# Swaps in a nanobody against a Haloarcula output domain protein

The target is a halobacterial output domain-containing protein from Haloarcula, possibly just one domain of it: MKRPVDPSTPVHIAVKETIAALEDCHPTQLGSLEMVVDGERLDAVLDAPSEELPMLFQYCGYTVSVDDTGTLCVEN

The starting binder is a 126-residue nanobody: EVQLLESGGGLVQAGDSLRLSCAASGRIPSNAAVGWFRQAPGKEREFVAAIVWSGDLTYYADSVKGRFTISRDNAKNTVYLQMNSLKPEDTAIYYCAAVDIGGIVSVRREDEYDYWGQGTQVTVSS

The site centres on the target's M55–Q58 strand and the loop before it, flanked by helical R41, L42 and E52 and by strand residues T63 and E75. The binder's CDR3 runs along the central strand, while CDR2 reaches T63 and E75.

Every structure here, and every gain, loss or tie, is a computational estimate rather than a measurement. Numbering is sequential along each chain, not by an antibody scheme. Each step is compared with the parent sequence, the best design so far.

## Step 1: I104L

Binder I104, in CDR3, rests against the target's V37, R41, L42, M55 and F57, and its backbone hydrogen-bonds to R41. Our model suggests that I104L enhances recognition of the target, so it enters the parent sequence.

Leucine keeps these contacts except V37. Elsewhere, binder R108 gains target L53, and binder E112 loses its salt bridge to target R41. Branching farther from the backbone may suit this largely hydrophobic pocket.

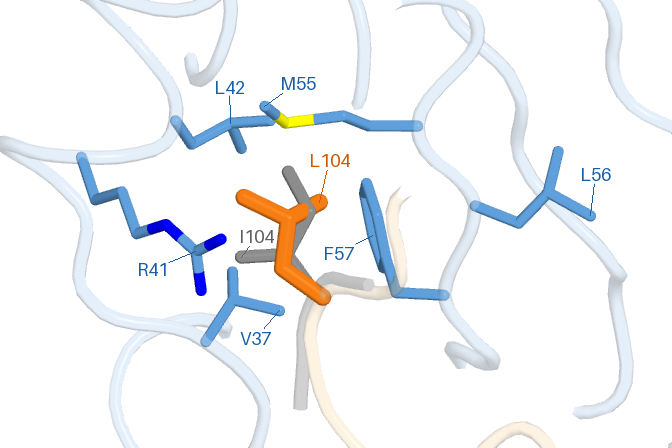
I104L, with the old side chain gray, the new one orange, and target residues including R41, L42, M55 and F57 blue. Only one of the repeated predictions is pictured each time, with dashes for its possible hydrogen bonds; the text counts only contacts that most of the models share.

## Step 2: L57I, L104E, S106Y

Binder L57, in CDR2, touches target T63, C73 and E75. L104 occupies the pocket, and S106 hydrogen-bonds to the target's E52 backbone. If these swaps were made, binding would probably be compromised. The parent sequence stands.

I57 retains only E75. E104 forms a salt bridge with target R41 but leaves L42 and F57, while Y106 trades its hydrogen bond for target L53 and M55. Any of these losses could contribute.

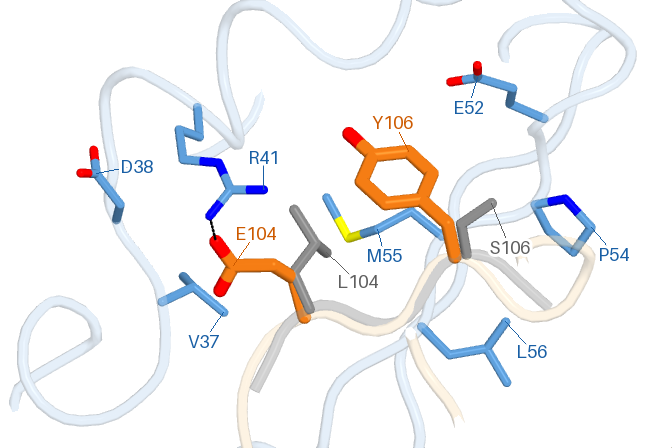
L104E and S106Y near target V37, R41, E52 and M55.

## Step 3: V52N, L104E, S106W

Binder V52, in CDR2, leans on target T63, L104 sits in the pocket, and S106 bonds to the target's E52 backbone. In the event of these swaps, affinity will probably decrease, so they are dropped.

N52 only grazes the target, and E104 again pairs with target R41. W106 spreads over target V45, A48, L53 and M55, but this apparently cannot offset the lost pocket packing and hydrogen bonds.

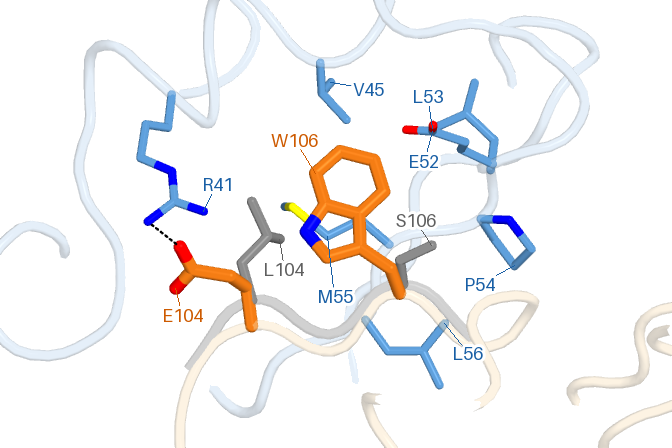
L104E and S106W near target R41, V45, L53 and M55.

## Step 4: L104F

Binder L104 contacts target R41, L42, M55 and F57. If L104F is introduced, the predicted verdict for binding is impairment. Leucine stays.

The ring adds target V37 and V45, but the backbone hydrogen bond to R41 disappears. A bulky, rigid side chain may displace the loop even while touching more of the target.

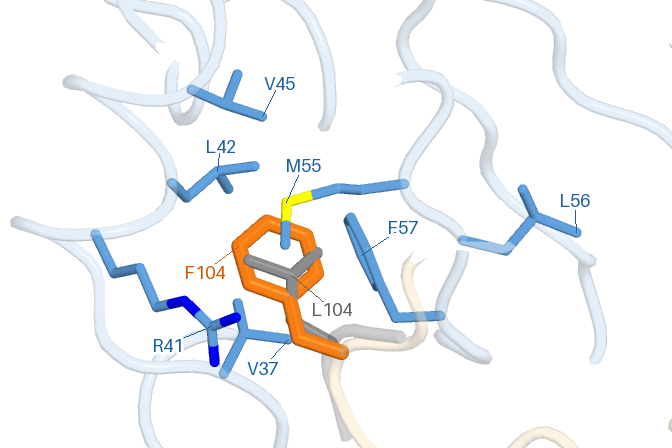
L104F among target V37, R41, L42, V45, M55 and F57.

## Step 5: L104Q

This swap puts an amide where binder L104 meets target L42, M55 and F57. The L104Q mutant is expected to bind far less avidly than the parent sequence and is discarded.

Glutamine hydrogen-bonds to the target's D38 backbone, giving up L42, F57 and the backbone bond to R41. A polar tip probably makes a poor substitute for hydrocarbon here.

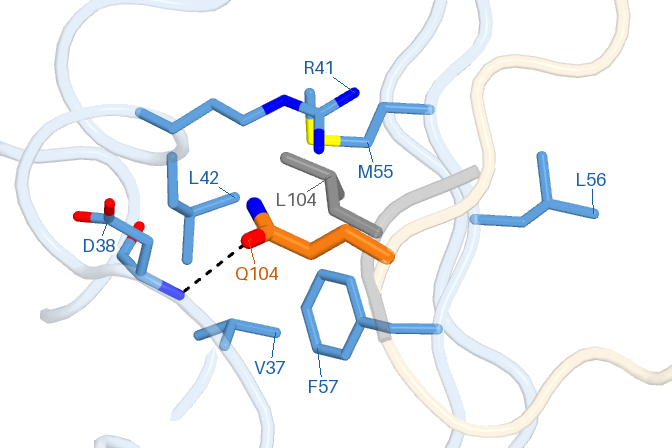
L104Q near target D38, R41, L42 and F57.

## Step 6: G55N, I101L, R108Y

Binder G55, in CDR2, skims target E75. In CDR3, I101 covers target L56, F57 and Q58, while R108 touches E51, L53 and P54 and bonds to the L53 backbone. When these swaps are applied, the modelled hold on the target weakens, so none is kept.

N55 gains a hydrogen bond to target T63, and L101 a backbone bond to Q58 while losing F57. Y108 loses the L53 bond, and binder V107 its backbone bond to target P54. Loosening this end of CDR3 may be the cost.

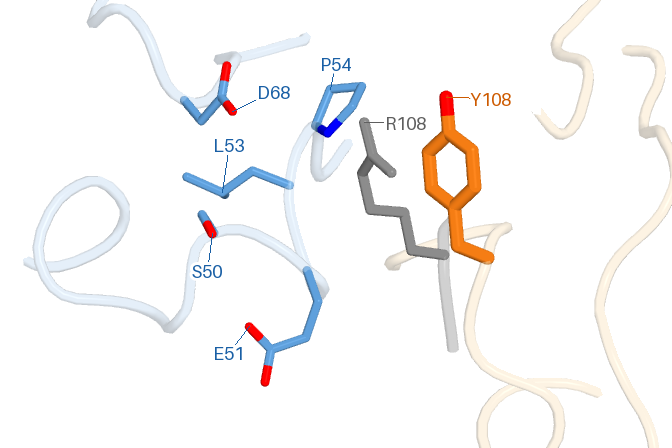
R108Y beside target E51, L53 and P54.

## Step 7: V52A, I101K, L104M

Binder V52 touches target T63, I101 lies over target L56–Q58, and L104 fills the pocket. Our model suggests that these swaps barely affect recognition. The parent sequence is retained.

A52 hardly reaches the target and K101 has no stable contact, but M104 reproduces leucine's contacts, backbone bond included. Flexible, nonpolar methionine seems to fit, although opposing effects could be cancelling.

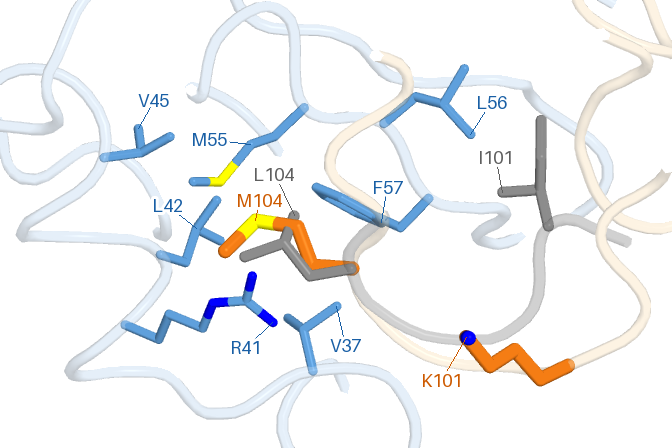
L104M and I101K near target R41, L42, M55, L56 and F57.

## Step 8: S54T, G102S, L104N

Binder S54 brushes target N76, G102 brushes target F57 and Q58, and L104 holds the pocket. If these swaps were made, binding would probably be severely compromised. They are set aside.

T54 has no lasting contact, and S102 grazes target V36. N104 keeps the backbone bond to target R41 but, like glutamine, bonds to D38 and abandons L42 and F57. That resemblance points to lost hydrophobic packing, without isolating it.

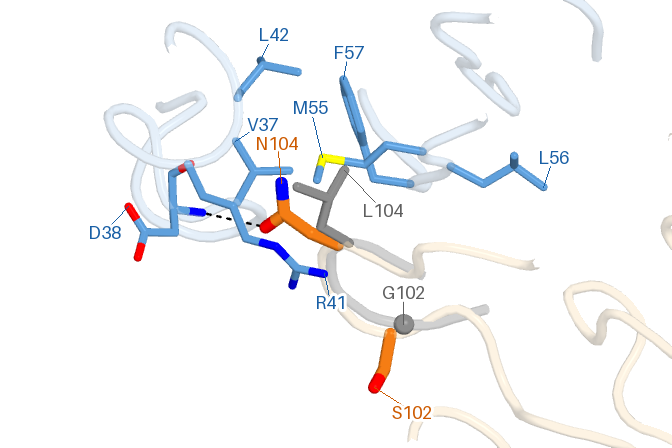
L104N and G102S near target D38, R41, L42 and F57.

## Step 9: G103S

Binder G103 lightly touches target V36, V37, L56 and F57. In the event of G103S, affinity will probably stay put, so glycine remains.

Serine hydrogen-bonds to the target's V36 backbone. The new bond may merely replace one to water.

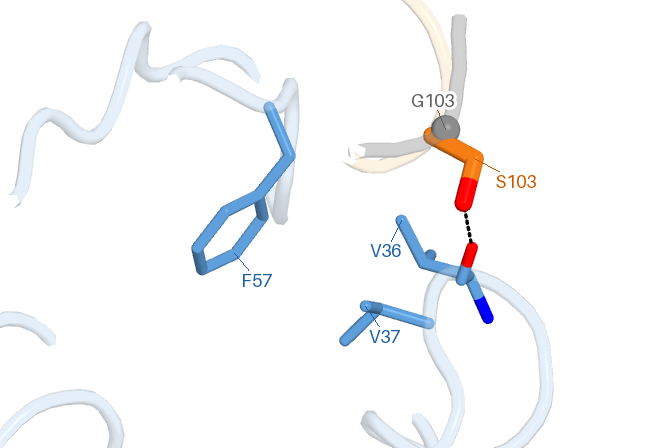
G103S beside target V36, V37 and F57.

## Step 10: S106F

Binder S106 hydrogen-bonds to the backbone of target E52. If S106F is introduced, the predicted verdict is strong impairment, and serine stays.

Phenylalanine lies against target M55 but cannot make that bond, and binder Y59 loses its bond to target S65. The small hydroxyl probably secures CDR3 in a way that rings cannot, consistent with the tyrosine and tryptophan designs.

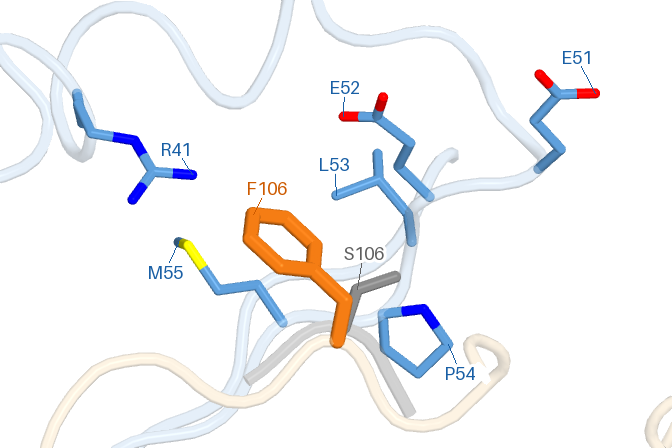
S106F near target E52, L53 and M55.

## Step 11: G55T

Binder G55 makes only glancing contact with target E75. The G55T mutant is expected to bind more avidly than the parent sequence, and replaces it.

Threonine settles against the target's E75 and N76. This added packing likely outweighs the loss of two contacts, binder Y59 with target S65 and binder R108 with target L53.

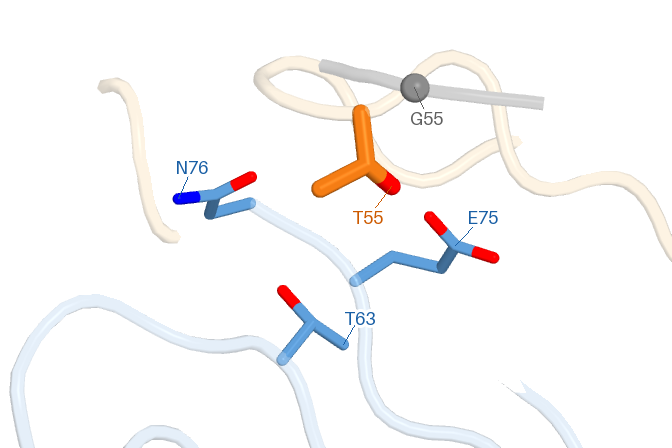
G55T near target T63, E75 and N76.

## Step 12: V52N

Binder V52 now only skims target L56, Q58 and T63. When V52N is applied, contact with the target is predicted to weaken, so valine stays.

Asparagine also makes little contact, so its direct interactions explain little. Binder T55 loses target N76, which hints at a shift in CDR2.

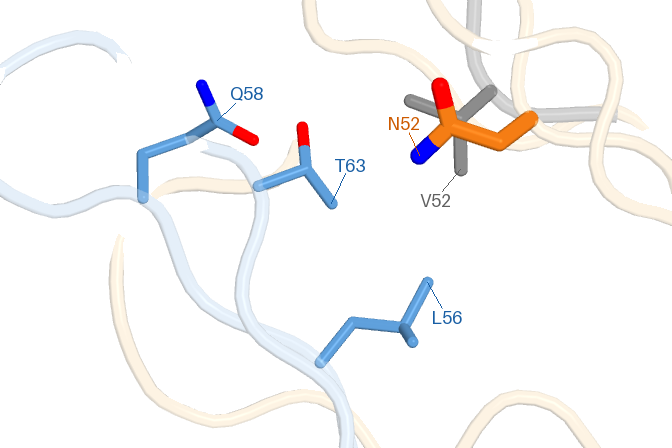
V52N near target L56, Q58 and T63.

## Step 13: A33L, V105I, D114K

Binder A33 in CDR1 and D114 in CDR3 have no stable target contact, while V105 pairs backbone to backbone with target L56. Our model suggests that these swaps enhance recognition, and all three join the parent sequence.

I105 keeps the pairing and adds side-chain packing on L56, which L33 also grazes. K114 remains out of contact, though positive charge might suit this acidic target. Better cover of L56 is plausible, but no swap can be credited alone.

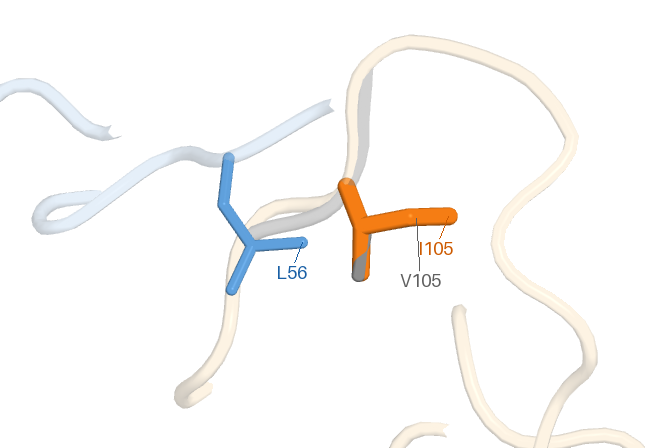
V105I beside target L56.

## Step 14: L57M, R109L, E112T

Binder L57 touches target T63 and E75. Binder R109 forms a salt bridge with target E52, and E112 is again paired with target R41. If these swaps were made, binding would probably be improved. All are carried forward.

M57 also reaches target C73, L109 still rests on E52, and T112 loses contact. Binder Y59 regains its bond to target S65. Closer CDR2 packing may be responsible, and the two salt bridges appear dispensable in this combination.

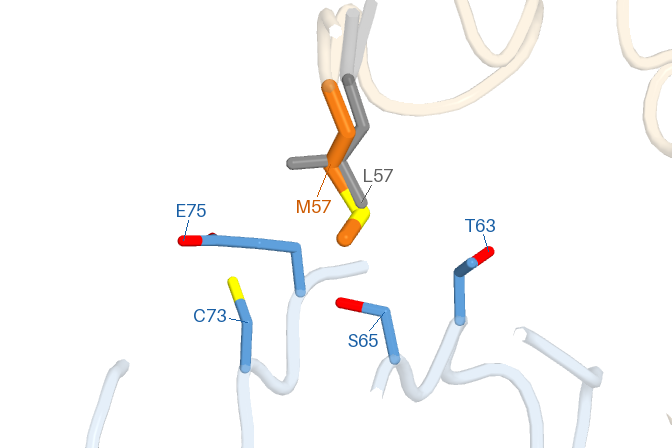
L57M near target T63, S65, C73 and E75.

## Step 15: N31T

Binder N31, in CDR1, now just brushes target Q58. In the event of N31T, affinity will probably hold steady, so the parent sequence is unchanged.

Threonine sits more firmly on Q58, while binder L109 loses target E52. These small changes may balance out.

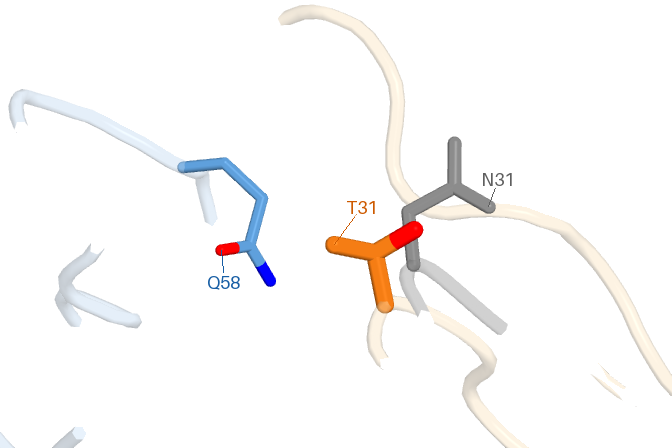
N31T beside target Q58.

## Step 16: Y59K, L104E, S106R

Binder Y59, in CDR2, covers target P54 and L56 and hydrogen-bonds to S65. L104 fills the pocket, and S106 bonds to the target's E52 backbone. If these swaps are introduced, the predicted verdict is impairment, and they are not adopted.

K59 loses target L56, and E104 again trades pocket packing for a salt bridge to target R41. R106 loses the E52 hydrogen bond and brings positive charge close to R41. Each could contribute.

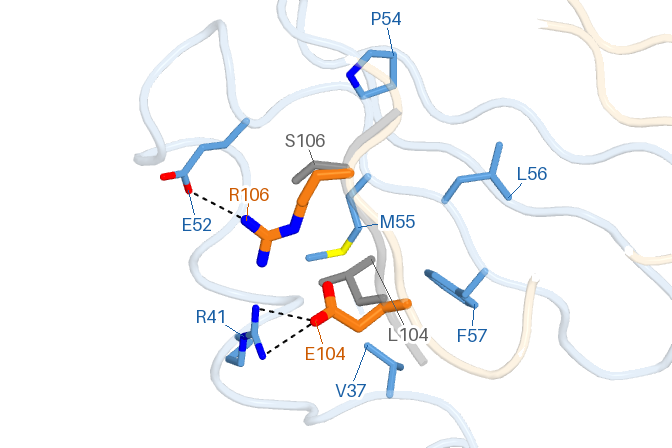
L104E and S106R near target R41, E52, M55 and F57.

## The resulting design

The best design is the parent sequence from step 14: EVQLLESGGGLVQAGDSLRLSCAASGRIPSNALVGWFRQAPGKEREFVAAIVWSTDMTYYADSVKGRFTISRDNAKNTVYLQMNSLKPEDTAIYYCAAVDIGGLISVRLEDTYKYWGQGTQVTVSS

It carries A33L, G55T, L57M, I104L, V105I, R109L, E112T and D114K. Its interface is modelled with confidence, and it is predicted to bind far better than the starting nanobody.

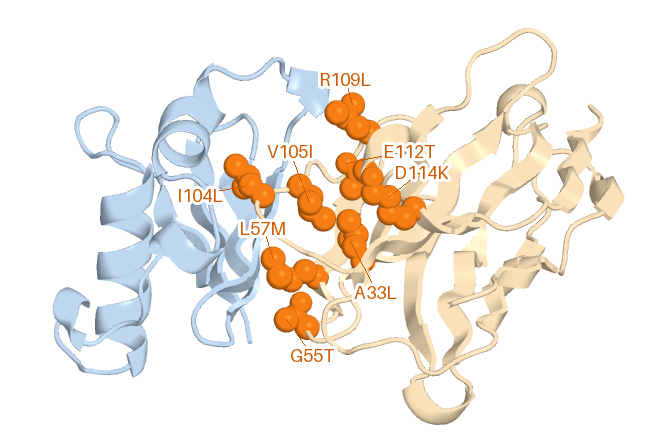
The final complex, with the target pale blue, the binder pale orange and the changed side chains as orange spheres.

## What this target wants

The predictions favor a medium-sized aliphatic side chain at binder position 104, facing target L42, M55 and F57, with its backbone bonded to R41. Leucine is the best supported, and methionine may be tolerated. Binder I105 and V107 pair with the backbone of target L56 and P54 and pack against them. S106 and R108 supply hydrogen bonds to the target's E52 and L53 backbone.

In CDR2, the predictions favor valine over asparagine at 52 and threonine at 55, against target E75 and N76. Binder M57 beside target C73 and Y59 over target P54 and L56 complete that surface, though neither was tested alone.

The models argue against polar or aromatic side chains at binder 104 and bulky replacements for S106. Every design with E104 is predicted to bind worse despite its salt bridge, although it never appears alone. An extra charge pair or hydrogen bond seems a poor trade for pocket packing and the bonds along the target's backbone.